# Antibody Fv designs against a bacterial response regulator transcription factor

Target sequence: MVTLRAAGEQSERQQGGNQALIEPLSERELEVLQLVAAGLSNREISERLFLALSTVKGHNRNIYDKLQVQRRTEAIARARELGIL

Starting Fv, numbered sequentially along each chain: VH: EVQLQESGPSLVKPSQTLSLTCSVTGDSITGRSWSWIRKFPGNKLEYMGYIDFRGDPFYHPSLKSRISITRDTSKNQYYLQLNSVTTEDTATYYCASGIDMVWGAGTTVTVSS VL: DIVLTQSPATLSVTPGDSVSLSCRASQSVDEELHWYQQKSHESPRLLIKYADDLASGIPSRFSGSGSGTDFTLSINSVETEDFGMYFCQQNYTDPSTFGGGTKLEIK

Here is the predicted structure of the unmutated complex.
């Protein structure tokens, strides 16, 4: 049975999913992950967030490590399964 | 520390099914992705496919009609099945983790009459 | 499939030389390009992940650079233990693919 949740409960579940990781994603890493899921390249993300390209790459590496994946499609899928996205 | 070990036959006849096992120690197989990669004579590498953290497989398109990758979480193992082999499937087969991109030792499989 | 073209196919050098190995992708792979070393009778070993991130335990004489389609693995002052095969791999788009390899051999 699928349970429909209120917006506030959905936000708390998303926080709960992130906090269930051994190392939770930071606020910036969550922001980068959202843009990765939207299909932006690292250059596009760096321009959108006003970050150096090397900083975006560092966030991606940390995101992949924390989600225990090695490719972007797995990162998106795992984050959605955990309710982070 | 994650360790991977391939096991299975070293010789398979043409048209038979190649079945390999990867035994994983040092970490749980669940929640992570695991790959099969082979190296042909002549040092060419082919990424055959993986089984993702959910247990869903992905296969190289050229192999899709005859490959199967599965796992058994209770045994901490995952498997390669390659149907209808030919001599062109002679290769060294590796299992590999998505964790630290670690490879097993490899097992050489010869397909010959 | 994304084709990775490695050049040169063979590189003959004397220990102490500095070298660069090329990997070119047929389309952008962003920074999802990894480098492996494989010595005779061994399994591949990760050297560089995500184009320029040195893997744990790998000597600092190894470095990587590049983004998009053009990538370079550099070895500063080659040591005798460095001879073997070097492969690039992309994980940006399924199916993941490997380059054809560069053999680094003693002159």
């Amino acid at each position: 049975m699928v349970t429909l949740r209120a917006a506030g409960e959905q936000s708390e579940r998303q926080q709960g999913g992130n906090q269930a990781l051994i190392e939770p994603l930071s606020e910036r890493e969550l922001e980068v992950l959202q843009l990765v899921a939207a299909g932006l390249s690292n250059r596009e993300i760096s321009e959108r967030l006003f970050l150096a390209l090397s900083t975006v790459k560092g966030h991606n590496r940390n995101i992949y490590d924390k989600l225990q994946v090695q490719r972007r499609t797995e990162a998106i899928a795992r984050a959605r399964e955990l309710g982070i996205l | 520390e994650v360790q991977l070990q391939e096991s299975g036959p070293s010789l398979v006849k043409p048209s038979q099914t190649l079945s390999l096992t990867c035994s994983v120690t040092g970490d749980s197989i669940t929640g992570r992705s695991w790959s099969w990669i082979r190296k042909f004579p002549g040092n060419k590498l082919e990424y055959m496919g993986y089984i993702d953290f959910r247990g869903d497989p992905f296969y190289h398109p050229s192999l899709k009609s005859r490959i199967s990758i599965t796992r058994d979480t209770s045994k901490n193992q995952y498997y390669l099945q390659l149907n209808s082999v030919t001599t062109e499937d002679t290769a060294t087969y590796y299992c590999a983790s998505g964790i630290d991109m670690v490879w097993g030792a490899g097992t050489t499989v010869t397909v010959s009459s | 499939d994304i084709v990775l073209t490695q050049s040169p196919a063979t590189l003959s050098v004397t220990p102490g030389d500095s070298v660069s190995l090329s990997c070119r992708a047929s389309q952008s792979v962003d920074e999802e390009l990894h480098w492996y070393q494989q010595k005779s009778h061994e399994s591949p070993r990760l050297l560089i992940k995500y184009a320029d991130d040195l893997a744990s335990g790998i000597p600092s004489r190894f470095s990587g650079s590049g983004s998009g389609t053009d990538f370079t693995l550099s070895i500063n002052s080659v040591e005798t233990e460095d001879f073997g095969m070097y492969f690039c791999q992309q994980n940006y788009t399924d199916p993941s693919t490997f380059g054809g390899g560069t053999k680094l051999e003693i002159k």

All structures and effects described here come from computational prediction, and none is measured.

## Light-chain D to N at position 30 and N to A at position 91

With these two substitutions, the binder is predicted to bind the target less avidly. In the starting design, light-chain D30 in CDR-L1 lies against target N42 and hydrogen-bonds to its backbone, while light-chain N91 in CDR-L3 hydrogen-bonds to target R71. The variant cannot be placed reliably on the target, so its contacts are unknown. Losing either the charge or the polar amide could be responsible. The starting sequence remains the working design.

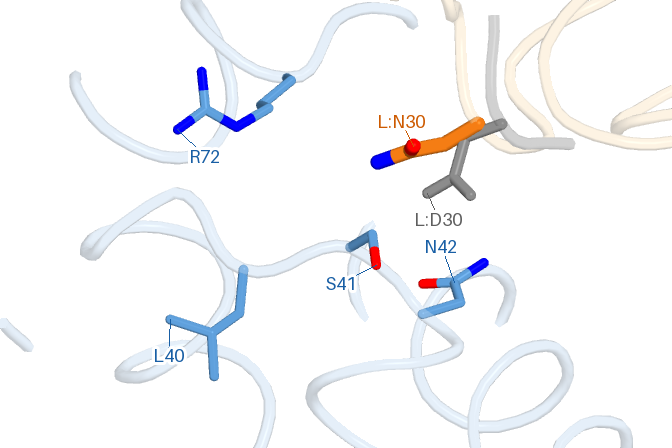
Light-chain D to N at position 30 near target S41, N42 and R72, with the old side chain gray, the new one orange and target residues blue. The close-ups each come from a single predicted structure, whose polar contacts are dashed; the text counts only contacts that most of the models share.

## Heavy-chain F to L at position 53 and S to Y at 97, light-chain D to N at 52 and Y to K at 92

This variant is predicted to lose affinity. Beforehand, heavy-chain F53 rests on target A77, R78 and E81, and heavy-chain S97 grazes target Q70. Light-chain D52 forms salt bridges with target K57 and R61, and light-chain Y92 lies along target R72.

No dependable pose emerges. Removing an acid and adding a lysine plausibly suits this basic surface poorly, but the four effects cannot be separated. None is kept.

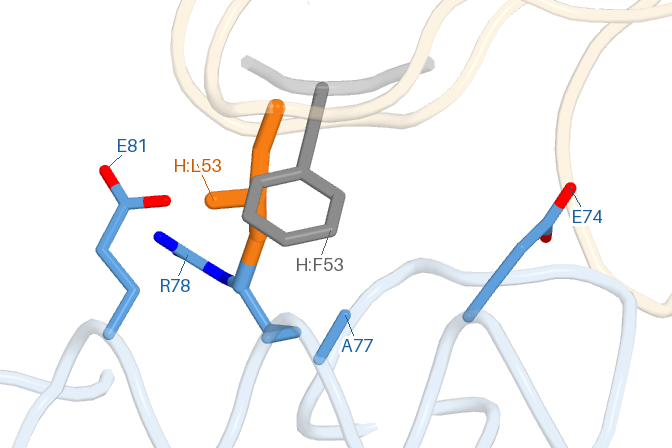
Heavy-chain F to L at position 53, with target E74, A77, R78 and E81.

## Heavy-chain G to L at position 31, Y to V at 50, F to M at 53 and R to H at 54

Predicted engagement of the target by this variant wanes. In the working design, the backbone of heavy-chain G31 hydrogen-bonds to target R78. In CDR-H2, Y50 covers target R71 and E74, while F53 and R54 both reach target E81.

The substitutions remove two broad aromatic surfaces from this helical patch and add bulk at a glycine. Any of this could matter, but the new pose is too uncertain to tell. The working design is unchanged.

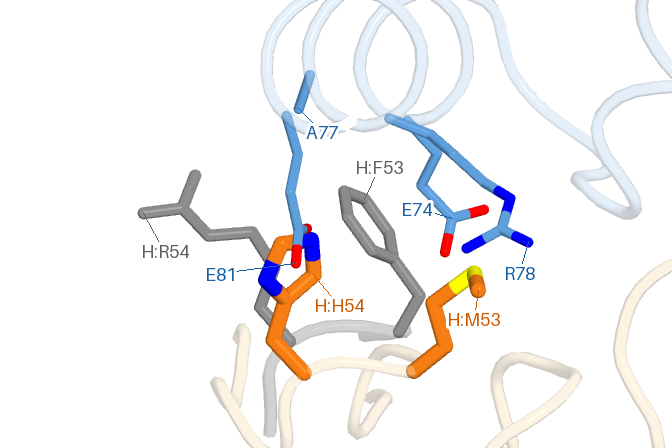
Heavy-chain F to M at position 53 and R to H at 54, overlaid on the earlier design's pose, with target E74, A77, R78 and E81.

## Heavy-chain S to R at position 33 and F to W at 53, light-chain Y to K at 50 and Y to F at 92

Once these substitutions are in the sequence, affinity is expected to be lower. Heavy-chain S33 originally hydrogen-bonds to target E74, and light-chain Y50 sits against target R61 and Y64. Heavy-chain F53 and light-chain Y92 lie on target R78 and R72, respectively.

Again the binding pose is unresolved. Arginine may crowd the space that serine fills, and lysine may be repelled by target R61, though neither is tested alone. The set is dropped.

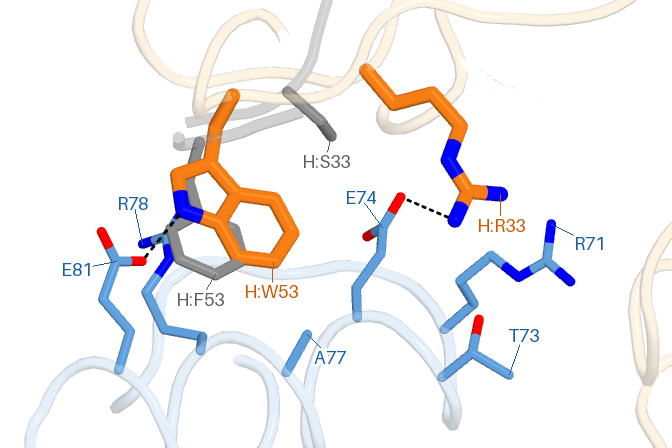
Heavy-chain F to W at position 53 and S to R at 33, with target R71, T73, E74, R78 and E81.

## Heavy-chain Y to F at position 50

With Y to F at heavy-chain position 50, predicted affinity stays about where it was. Phenylalanine rests against target R71 and E74 just as tyrosine does, suggesting that the ring makes the contact and the hydroxyl adds little. The working design keeps tyrosine.

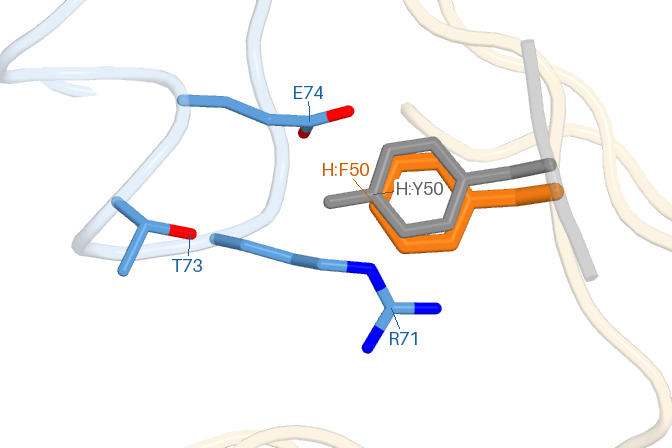
Heavy-chain Y to F at position 50, with target R71, T73 and E74.

## Light-chain T to D at position 93

For the variant with T to D at light-chain position 93, the interface is predicted to bind better. This CDR-L3 threonine has no consistent target contact, whereas aspartate brushes target R71, R72 and T73. Light-chain D30 also picks up contact with target S41.

Such faint contacts explain little, but a negative charge near two arginines may help through longer-range attraction. This becomes the working design.

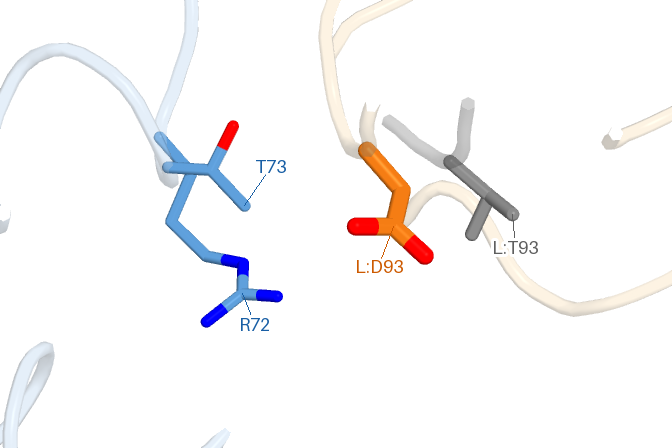
Light-chain T to D at position 93, with target R72 and T73.

## Heavy-chain I to R at position 99 and light-chain S to D at 96

With this pair, the binder is predicted to bind the target far more avidly. Heavy-chain I99 in CDR-H3 leans on target Q68; arginine instead forms a salt bridge with target D65 and a backbone hydrogen bond to target Q70. Light-chain S96 only skims target R71, but aspartate forms a salt bridge with it, while light-chain D94 gives up its own.

Elsewhere, light-chain D30 gains a hydrogen bond to target N42. Heavy-chain M101 loses contact with target Q70, and light-chain Y50 with target Y64. Like charges also draw close: heavy-chain D52 to target E74, and heavy-chain R54 to target R78. The new charge pairs probably outweigh these costs, although neither substitution can be credited alone. Both enter the working design.

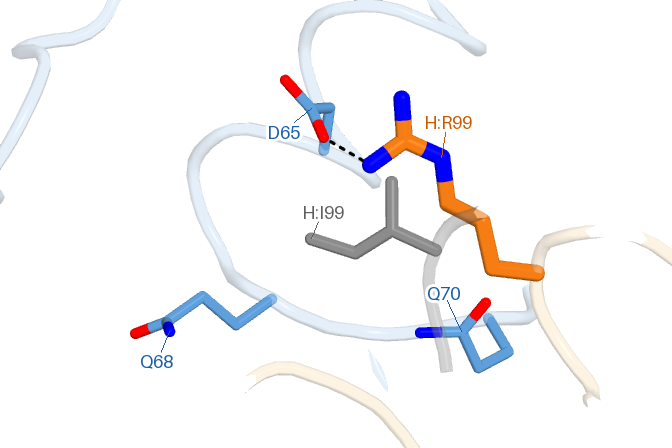
Heavy-chain I to R at position 99, with target D65, Q68 and Q70.

## Light-chain D to G at position 94

The variant with D to G at light-chain position 94 loses predicted affinity. The aspartate now sits against target T73 and hydrogen-bonds to it, while glycine makes no lasting contact. The backbone hydrogen bond from light-chain Y92 to target R72 also disappears, hinting that D94 helps position CDR-L3. Heavy-chain D52 moves away from the like charge of target E74, which evidently does not compensate. D94 stays.

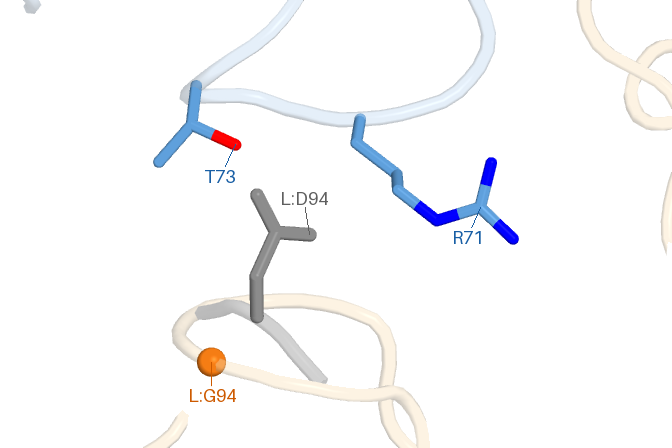
Light-chain D to G at position 94, with target R71 and T73.

## Heavy-chain D to T at position 52 and R to G at 99, light-chain D to Y at 30 and Y to R at 92

Modelled engagement of the target by this variant wanes sharply, and no trustworthy pose is found. Threonine removes the charge of heavy-chain D52 beside target E74, but glycine removes the salt bridge from heavy-chain R99 to target D65. Tyrosine replaces light-chain D30, which hydrogen-bonds to target N42, and arginine brings a like charge to where light-chain Y92 meets target R72. Several of these could contribute, and none is carried forward.

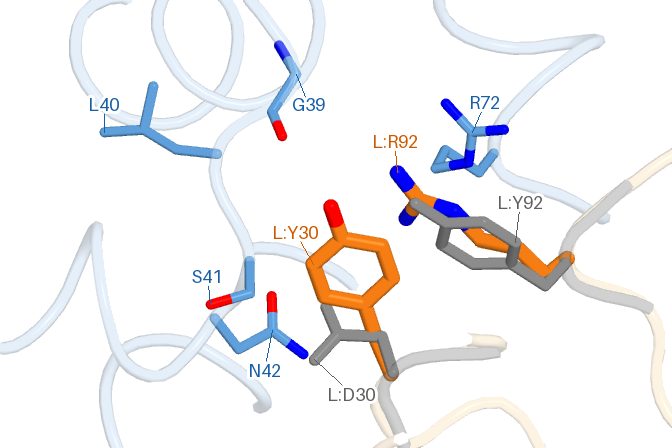
Light-chain Y to R at position 92 and D to Y at 30, overlaid on the earlier design's pose, with target S41, N42 and R72.

## Light-chain D to N at position 94

Once D to N at light-chain position 94 is in the sequence, predicted affinity is much lower. Asparagine only grazes target R71 and T73, without the aspartate's hydrogen bond to T73. Light-chain D93 loses the salt bridge it now makes with target R72, and heavy-chain D52 again moves away from target E74.

Since the amide is nearly the same shape as the acid, the carboxylate itself seems to matter. The contacts do not explain why asparagine fares worse than glycine. The working design retains D94.

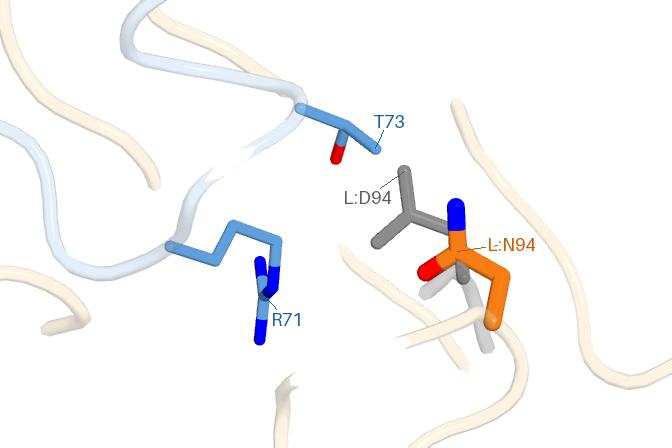
Light-chain D to N at position 94, with target R71 and T73.

## Heavy-chain F to S at position 53

With F to S at heavy-chain position 53, computed affinity is essentially unchanged. The ring, which lies against target Q68 and R78 in the working design, gives way to a hydroxyl that hydrogen-bonds to the backbone of target Q68. The polar contact appears to offset the lost packing. The substitution is not adopted on its own.

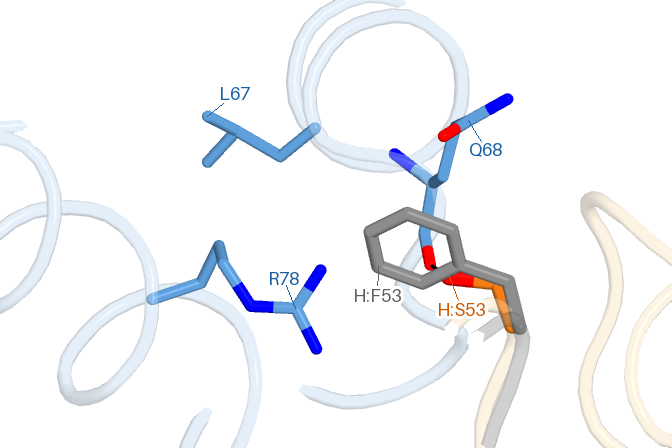
Heavy-chain F to S at position 53, with target L67, Q68 and R78.

## Heavy-chain R to G at position 32, W to N at 34, F to S at 53 and D to N at 56

For this variant, the modelled interface binds better. Heavy-chain R32 in CDR-H1 has only glancing contact with target D65 and Q70, and glycine has similarly faint contact with target Q68 and Q70. Heavy-chain S53 again bonds to the backbone of target Q68. Heavy-chain positions 34 and 56 have no steady target contact before or after.

Serine alone makes little difference, so the gain presumably needs at least one of the other substitutions. The contacts do not explain it, though altered loop shape is possible. All four join the working design.

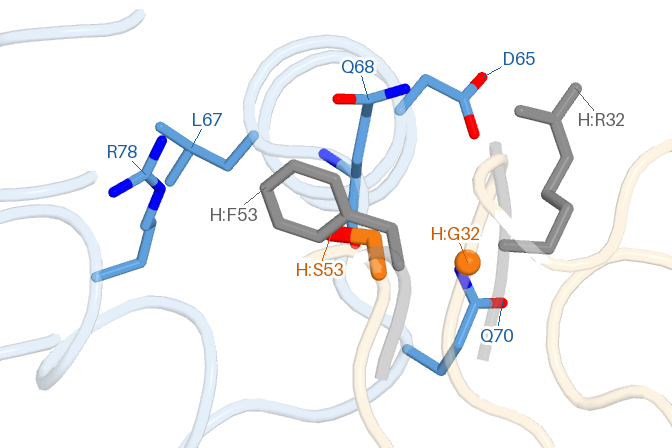
Heavy-chain F to S at position 53 and R to G at 32, with target D65, Q68, Q70 and R78.

## Light-chain D to I at position 30

With D to I at light-chain position 30, the binder is expected to bind the target far less avidly. Aspartate touches target S41 and hydrogen-bonds to target N42, including its backbone. Isoleucine, whose side chain cannot hydrogen-bond, keeps only the S41 contact.

Light-chain E31 shifts onto target N42 and away from target K57, and light-chain Y50 loses its contacts with target K57 and R61. D30 therefore seems to anchor this edge of the interface, and it stays.

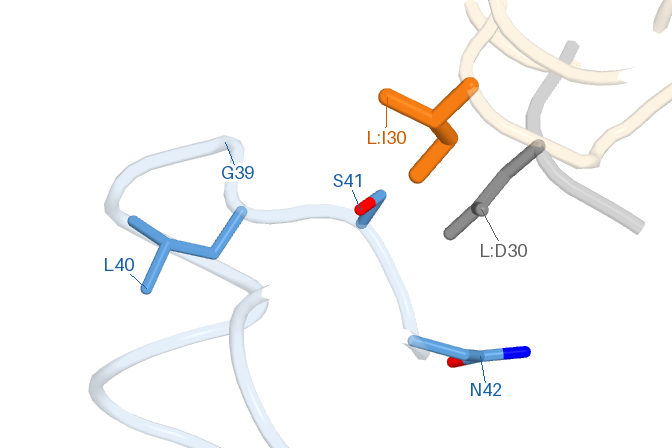
Light-chain D to I at position 30, with target L40, S41 and N42.

## Heavy-chain S to R at position 53 and R to K at 99

This variant loses affinity in the prediction. Heavy-chain R53 lies against target Q68 without serine's hydrogen bond to its backbone. Heavy-chain R99 only brushes target Q70 in the working design, whereas lysine forms a salt bridge with target D65. Heavy-chain G98 also gains a backbone hydrogen bond to target Q70.

Added contacts thus need not improve a design. Arginine at position 53 may be unwelcome near target R78, but its effect is not isolated. Neither substitution is kept.

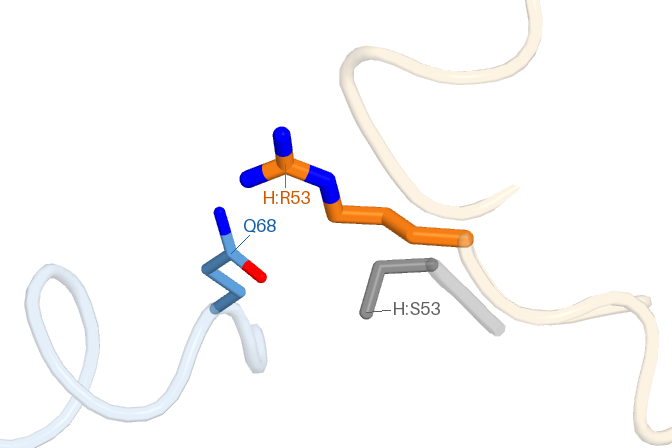
Heavy-chain S to R at position 53, with target Q68.

## Heavy-chain G to N at position 32 and light-chain D to L at 94

Predicted engagement of the target by this variant weakens. Heavy-chain N32 grazes target Q70, much as glycine does. Light-chain L94 skims target R71 and T73, without the aspartate's hydrogen bond to T73. This time heavy-chain Y50 gains a hydrogen bond to target E74, and heavy-chain R99 regains its salt bridge with target D65.

Given the other results at light-chain position 94, losing the aspartate is the likelier cause, although the heavy-chain substitution may contribute. The working design stands.

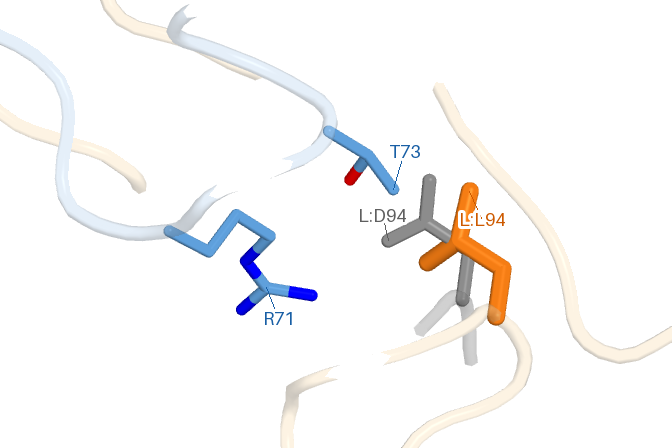
Light-chain D to L at position 94, with target R71 and T73.

## The best design and what the target favors

Best design: VH: EVQLQESGPSLVKPSQTLSLTCSVTGDSITGGSNSWIRKFPGNKLEYMGYIDSRGNPFYHPSLKSRISITRDTSKNQYYLQLNSVTTEDTATYYCASGRDMVWGAGTTVTVSS VL: DIVLTQSPATLSVTPGDSVSLSCRASQSVDEELHWYQQKSHESPRLLIKYADDLASGIPSRFSGSGSGTDFTLSINSVETEDFGMYFCQQNYDDPDTFGGGTKLEIK

This design carries heavy-chain G32, N34, S53, N56 and R99 with light-chain D93 and D96. It is predicted to bind far better than the starting design, with a confidently modelled interface.

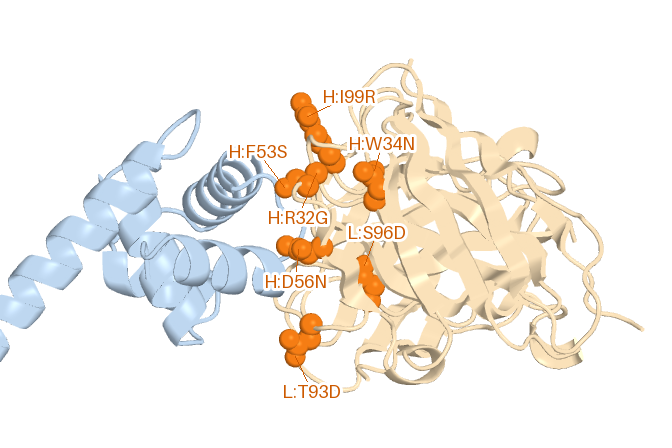
The whole final complex, with the target pale blue, the binder pale orange and side chains that differ from the start as orange spheres.

The predictions favor an acidic light chain facing the target's basic and polar residues. In CDR-L3, D93 pairs with target R72, D94 hydrogen-bonds to target T73, and D96 pairs with target R71, alongside contacts from N91 and Y92. In CDR-L1, D30 and E31 hold target N42, and E32 bonds to target Y64. In CDR-L2, D52 and D53 pair with target K57 and R61. Aspartate at light-chain positions 30 and 94 has the clearest support from single substitutions.

On the heavy chain, S33 and framework Y47 supply hydrogen bonds to target E74 and R71, and R54 pairs with target E81. Position 50 accepts tyrosine or phenylalanine, and position 53 accepts phenylalanine or serine. R99 is favored only as part of a pair, and its salt bridge comes and goes.

The predictions argue against neutral or hydrophobic replacements for light-chain D30 and D94, even the similarly shaped asparagine at 94. Added positive charge near target R61, R72 or R78 also looks unfavorable, though that evidence comes only from combined substitutions.